A binder that pairs with a protein's β-strand faces a chemical problem: it must satisfy backbone hydrogen bonds while fitting its side chains among hydrophobic, polar and charged neighbours. The target here was a DUF192 domain-containing protein from Selenomonadaceae, and the binder was a 92-residue miniprotein. All structures and binding effects below were inferred by computation, not observed.

Target sequence: MGRSRLPLGQGMLLQPCNSIHMMFMRQSLDLVYIDKGNMIIKKVPNIRPWIGVSMCKKADAVIEMPVGSIEYYGYEVGNILTFIK

Starting binder: DDRNRLFDPDADPPGTLVVVYEARIRDGRIIVRRADGSIEAEFDAATARELGLSPDLSEAELRDVAQVLARAFHAGAPPDAIAQLLRAALRR

This is the structural model for those sequences.
């Protein structure tokens, strides 16, 4: 029953995007905001369902990931994410 | 688009992401793509009319729609649930 959410290692990209709201979400997410160089410029672990709101004005895109992804992979501001084609 | 592929634990360093859906806004349209680059869905003025929504969405409204669509497609939400979520998100 918990298999409807993203597995670790997968994400959803939203571009252009510099803000996120969790209205109508039933589960928490981890968010990272990235610039055009894929550098993490803000991390938001465990953004709460329904009431969660986040913004990073300078972001080019947001990646939504399963809750726990930031901690599991050790993502930090300044890290450059690698997307493999 | 070189941001999409399946994770390969033998080749990929830790922290590599596989983007399974991407939602991009272009010229007042939202295109949702799968990891292989194929189009999962498009949302434009004609789609809005078919769902009973305003066809004249602002940039902020399009960003909200893109967030809802990407999450709904990944979660496997049925079309009527997606329409209800979009109507609620747009408050019209």
């Amino acid at each position: 029953m918990g298999r409807s959410r993203l597995p670790l290692g997968q994400g959803m990209l939203l571009q252009p995007c510099n803000s996120i709201h969790m209205m109508f979400m039933r589960q928490s997410l981890d968010l990272v905001y990235i610039d055009k160089g894929n550098m993490i410029i803000k991390k938001v672990p465990n953004i709460r369902p329904w009431i969660g709101v986040s913004m990073c004005k300078k972001a080019d895109a947001v990646i939504e990931m399963p809750v726990g992804s930031i901690e599991y992979y050790g993502y930090e501001v300044g890290n450059i994410l690698t997307f493999i084609k | 688009d070189d941001r999409n592929r399946l994770f390969d634990p033998d080749a990929d360093p830790p922290g590599t992401l596989v983007v399974v859906y991407e939602a991009r806004i272009r010229d007042g349209r939202i295109i949702v793509r799968r990891a292989d680059g194929s189009i999962e869905a498009e949302f434009d003025a004609a789609t809005a009319r078919e769902l009973g929504l305003s066809p004249d969405l602002s940039e902020a409204e399009l960003r909200d729609v893109a967030q809802v669509l990407a999450r709904a497609f990944h979660a496997g939400a049925p079309p009527d649930a997606i329409a209800q979520l979009l109507r609620a998100a747009l408050r019209r």

Initially, the binder's first strand paired with target Leu13 and Gln15, its second helix lay against target Met12, Leu14 and Ile20, and its third helix met target Phe24. Each step mutated one residue of the current lead, the best design up to that point.

## Step 1: Ala89 to Thr

Binder Ala89, in the third helix, grazed target Phe24. Compared with the starting design, the binder carrying Thr showed a predicted gain in affinity and became the current lead. Thr89 brushed both Phe24 and target His21. Its extra bulk may have filled some space, though such light contacts explain little.

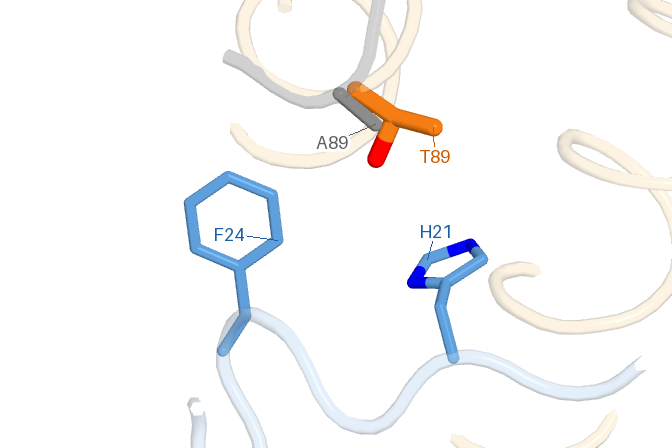
Ala89 to Thr beside target His21 and Phe24, with the old side chain gray, the new one orange and target residues blue. Throughout, dashed lines are the polar contacts of just the one model drawn; the description keeps to bonds found in a majority of the models.

## Step 2: Ile25 to Met

Consider Met in place of binder Ile25, which hydrogen-bonded backbone to backbone with target Gln15 and rested against Pro16. Predicted affinity was lowered, and Ile stayed. No reliable binding arrangement emerged. Flexible, unbranched Met perhaps supported the first strand less well than β-branched Ile.

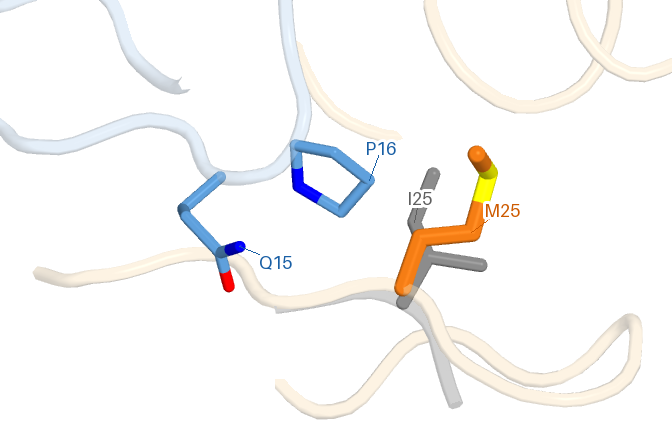
Ile25 to Met, with target Gln15 and Pro16.

## Step 3: Arg24 to Lys

Binder Arg24, in the same strand, hydrogen-bonded to target Gln15. The Lys variant would presumably have bound on par with the current lead, and was not kept. Lys24 touched Gln15 without that bond and sat near the like charge of target Lys85. Apparently neither difference mattered much.

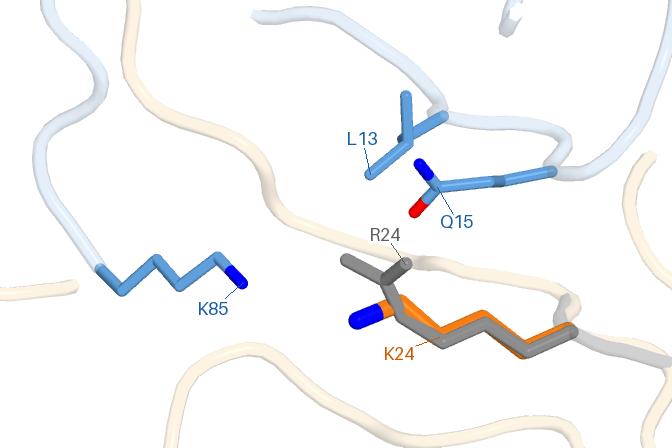
Arg24 to Lys, with target Leu13, Gln15 and Lys85.

## Step 4: Glu22 to Trp

Binder Glu22, also in the first strand, lay against target Leu13. The mutation to Trp compromised predicted affinity and was dropped. Trp22 still touched Leu13, but a backbone bond between binder Asn4 and target Lys85 disappeared. The large ring found no new partner and may have disturbed the nearby loop.

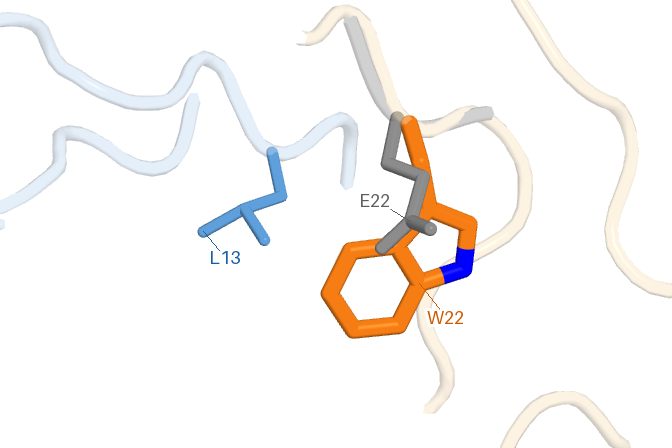
Glu22 to Trp, with target Leu13.

## Step 5: Arg71 to His

From the second helix, binder Arg71 formed a salt bridge with target Glu64, bonded to the His21 backbone and touched Met25. Compared with the current lead, the His variant showed essentially no change in predicted affinity, so Arg stayed.

His71 retained the Met25 contact and hydrogen-bonded to Glu64, suggesting that a polar partner could replace the salt bridge. Elsewhere, binder Gly15 gained a backbone bond with target Thr82, while binder Arg92 left target Met23.

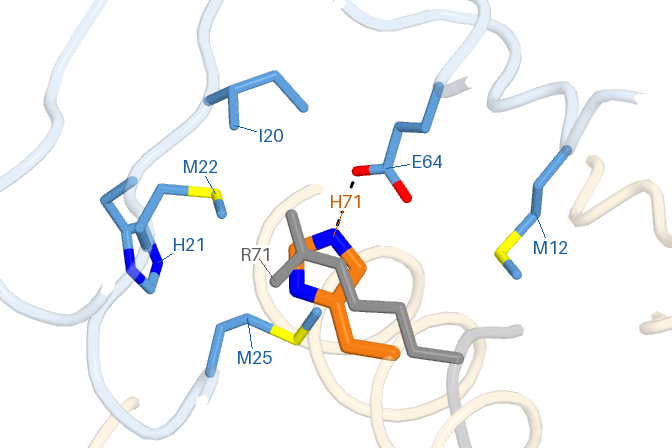
Arg71 to His, with target residues including His21, Met25 and Glu64.

## Step 6: Gln67 to Glu

Consider Glu at binder position 67, where Gln reached from the second helix to target Leu14 and Ile20 and bonded to the Ser19 backbone. Predicted affinity fell sharply, and the mutation was discarded. No dependable complex was obtained. Glu resembles Gln in shape, so the likely cause was a negative charge among hydrophobic side chains, not far from target Glu64.

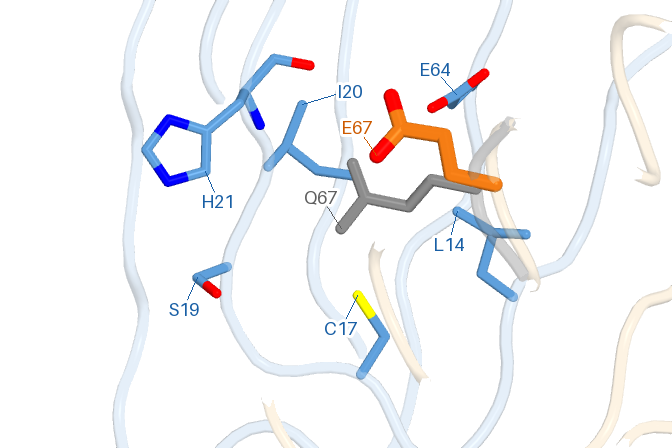
Gln67 to Glu, with target residues including Leu14, Ser19, Ile20 and Glu64.

## Step 7: Ile25 to Val

Binder Ile25 still paired with target Gln15 and touched Pro16. The Val variant was expected to bind about as well as the current lead, which remained unchanged. Val25 preserved both interactions, with small contact shifts elsewhere. Unlike Met, Val shares the β-branching of Ile, which probably suited this strand.

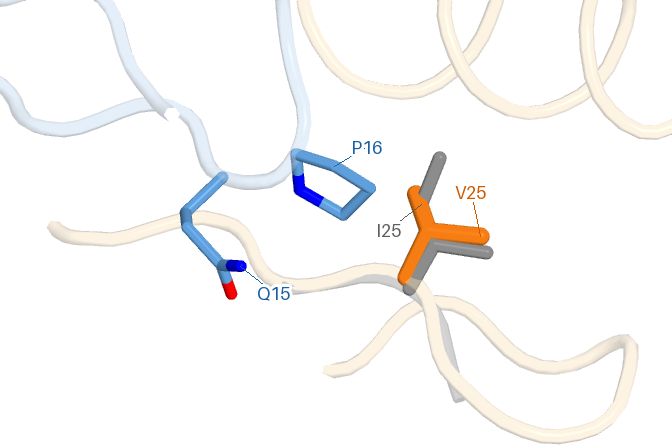
Ile25 to Val, with target Gln15 and Pro16.

## Step 8: Ala70 to Leu

Binder Ala70, in the second helix, touched target Met12. The mutation to Leu boosted predicted affinity and was carried forward alongside Thr89.

Leu70 reached both Met12 and target Leu14. Binder Ile25 and Ala66 also met Leu14, and binder Arg63 met target Cys17. Fuller hydrophobic packing seemingly outweighed the loss of hydrogen bonds from binder Asn4 to target Lys85 and from binder Gln67 to target Ser19.

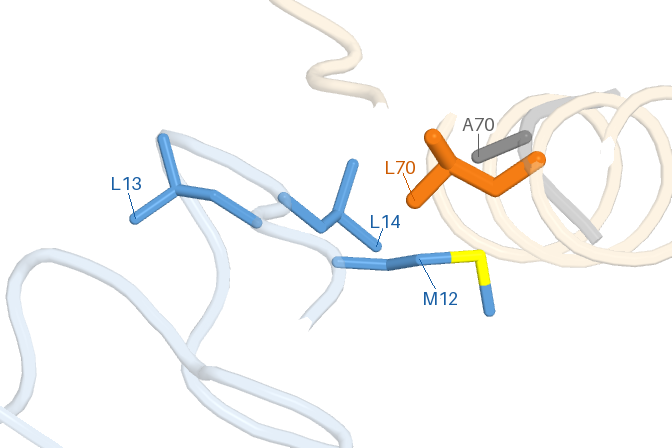
Ala70 to Leu, with target Met12, Leu13 and Leu14.

## Step 9: Asp64 to Phe

Binder Asp64, in the second helix, made only glancing contact with target His21. Compared with the current lead, the binder carrying Phe showed a predicted loss of affinity and was set aside.

Phe64 settled against His21, and binder Gln67 regained its bond to target Ser19. However, binder Ile25 and Ala66 lost target Leu14, and binder Arg92 lost target Met23. The ring may have nudged the helix away from more useful packing.

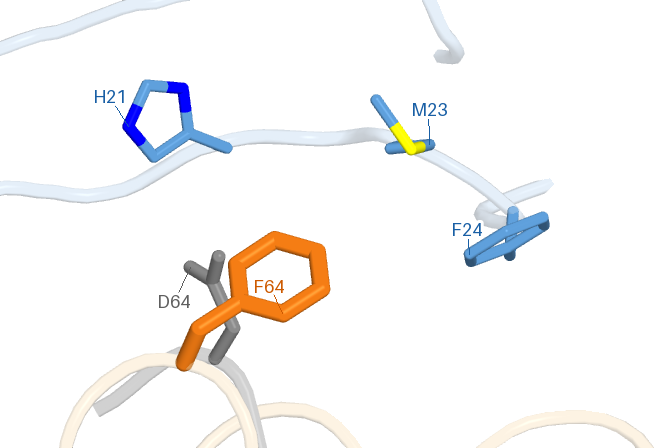
Asp64 to Phe, with target His21, Met23 and Phe24.

## Step 10: Asp10 to Glu

Consider Glu for binder Asp10, a loop residue without lasting target contact. Predicted affinity was neither raised nor lowered appreciably, and Asp stayed. Glu10 also remained clear of the target, although binder Arg5 picked up target Ile84. Keeping the same charge away from the interface probably changed little.

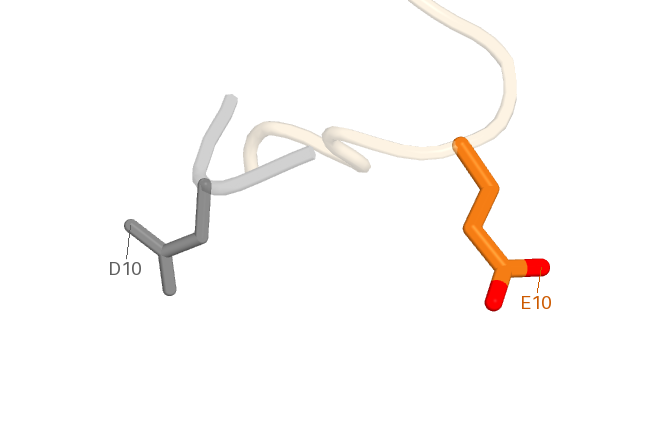
Asp10 to Glu, with the old binder overlaid on the new pose and no target residue close enough to draw.

## Step 11: Gln67 to Ala

In the current lead, binder Gln67 leaned against target Ile20. The Ala variant would presumably have bound comparably, and was not adopted. Ala67 only skimmed target Leu14. The amide thus seemed dispensable here, supporting the inference that Glu had been penalized for its charge.

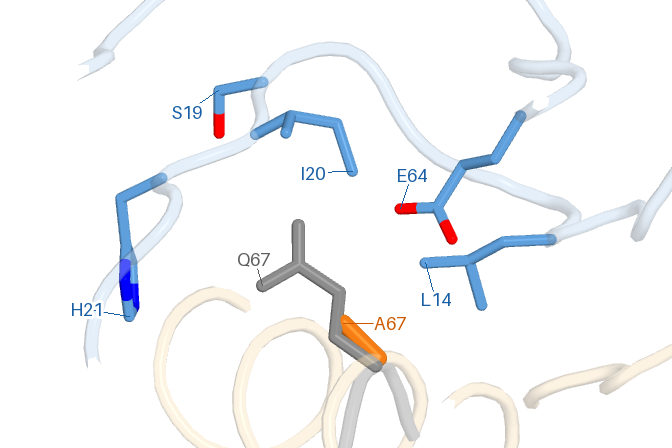
Gln67 to Ala, with target residues including Leu14, Ser19 and Ile20.

## Step 12: Gly15 to Trp

Binder Gly15, in the loop before the first strand, shared a backbone bond with target Thr82. The mutation to Trp severely compromised predicted affinity and was rejected. The binder took a different pose, with Trp15 against target Gly11, Met12, Met65 and Pro66. The original arrangement probably needed glycine's small size or backbone freedom.

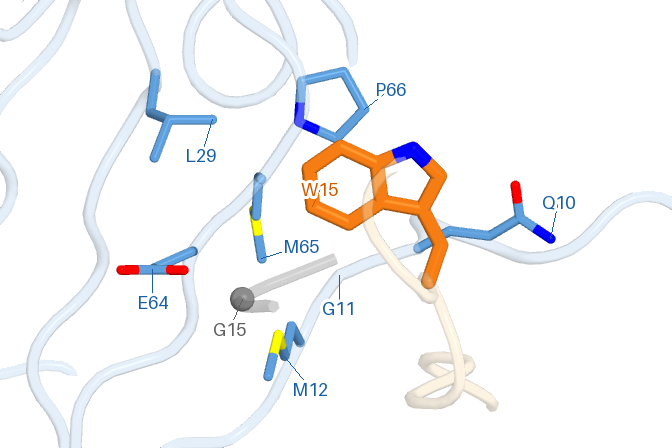
Gly15 to Trp, with the old binder overlaid on the new pose, near target residues including Gly11, Met12, Met65 and Pro66.

## Step 13: Ile25 to Glu

Binder Ile25 now touched target Leu14 while pairing with Gln15. Compared with the current lead, the Glu variant showed a large predicted loss of affinity, and Ile stayed. Its placement on the target was uncertain. Like Met, Glu lacks β-branching, and it plausibly added the cost of a charge beside hydrophobic residues.

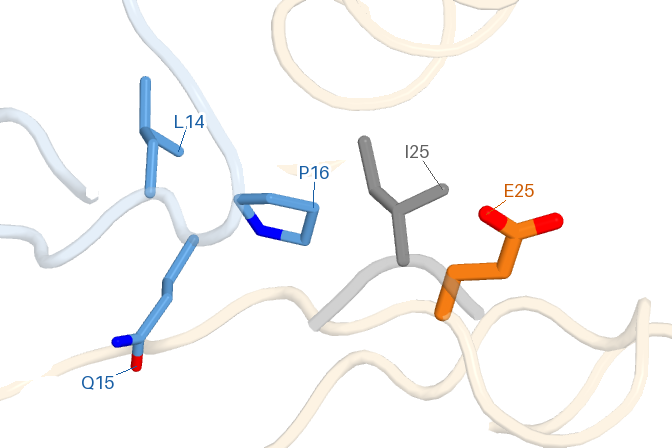
Ile25 to Glu, with target Leu14, Gln15 and Pro16.

## Step 14: His74 to Phe

Consider Phe for binder His74, which lay against target Arg5, Leu6 and Met12 from the second helix. Predicted affinity hardly moved, and His was retained. Phe74 kept only the Met12 contact, suggesting that either ring could cover that residue adequately.

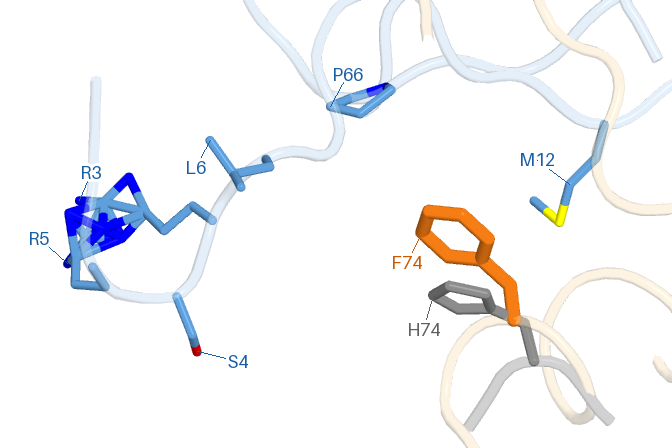
His74 to Phe, with target residues including Arg5, Leu6 and Met12.

## Step 15: Leu70 to Arg

Binder Leu70 covered target Met12 and Leu14. The Arg variant was expected to bind far more weakly than the current lead, so Leu stayed.

Arg70 kept both contacts, reached target Ile20, bonded to the His21 backbone and formed a salt bridge with Glu64. Yet despite some gains in the binder's loop, binder Ile25 and Ala66 lost target Leu14, and binder Arg63 lost target Cys17. Burying a long, charged side chain probably cost more than its new bonds repaid.

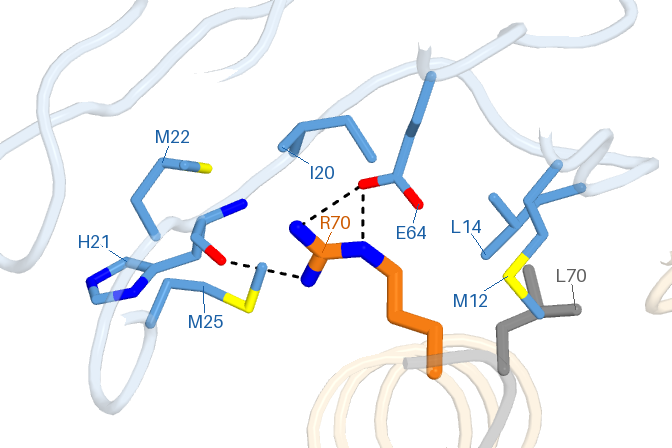
Leu70 to Arg, with target residues including Met12, Leu14, His21 and Glu64.

## Step 16: Tyr21 to Lys

Binder Tyr21, in the first strand, paired backbone to backbone with target Leu13. The mutation to Lys boosted predicted affinity and was kept.

Lys21 preserved the pairing and touched target Met12, plausibly through its hydrocarbon stem. Binder Leu6 met target Arg5 and Leu6, and binder Phe7 gained a backbone bond with target Leu6. Meanwhile, binder Leu17 left target Ile63 and Met65, and binder Ile25 left target Leu14. Removing the ring may have let the binder's N-terminal loop settle more favorably.

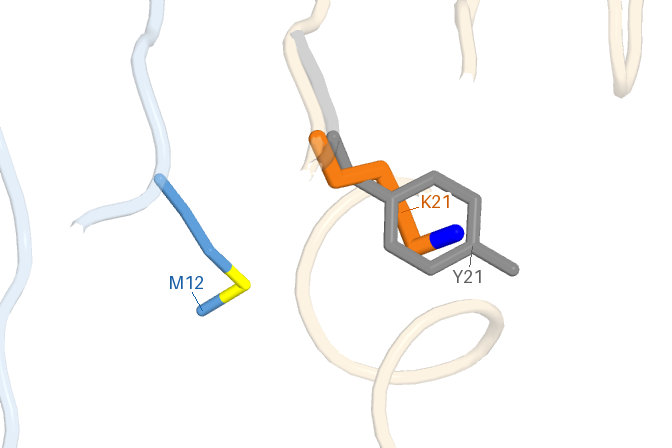
Tyr21 to Lys, with target Met12.

## What the target wants

The best design combined Ala89 to Thr, Ala70 to Leu and Tyr21 to Lys. It was predicted to bind far better than the start, with a confidently modelled interface.

Final binder: DDRNRLFDPDADPPGTLVVVKEARIRDGRIIVRRADGSIEAEFDAATARELGLSPDLSEAELRDVAQVLLRAFHAGAPPDAIAQLLRATLRR

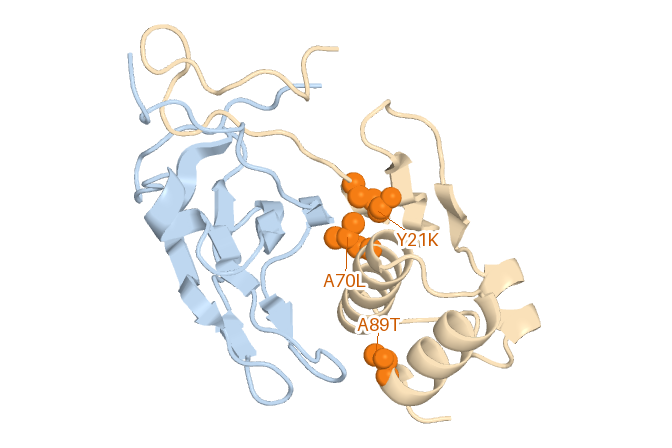
The final complex, with the target pale blue, the binder pale orange and side chains that differ from the start as orange spheres.

The predictions favored continuous backbone pairing: binder residues 15 and 17 with target Thr82 and Ile84, 18 and 20 with target Gly9 and Gly11, and 21, 23 and 25 with target Leu13 and Gln15. Along this stretch, they favored Gly at binder position 15, Lys over Tyr at 21, and a β-branched hydrophobic residue at 25.

On the binder's helices, they favored Leu at 70 over target Met12, a neutral residue at 67, a polar partner for target Glu64 at 71, and either His or Phe at 74. Binder Leu85 and Ala88 covered target Phe24, with Thr preferred to Ala at 89.

The predictions disfavored Glu at binder positions 25 and 67, Met at 25, Arg at 70, and bulky rings at 15, 22 and 64. Added contacts were a poor bargain when they came at the expense of the surrounding fit.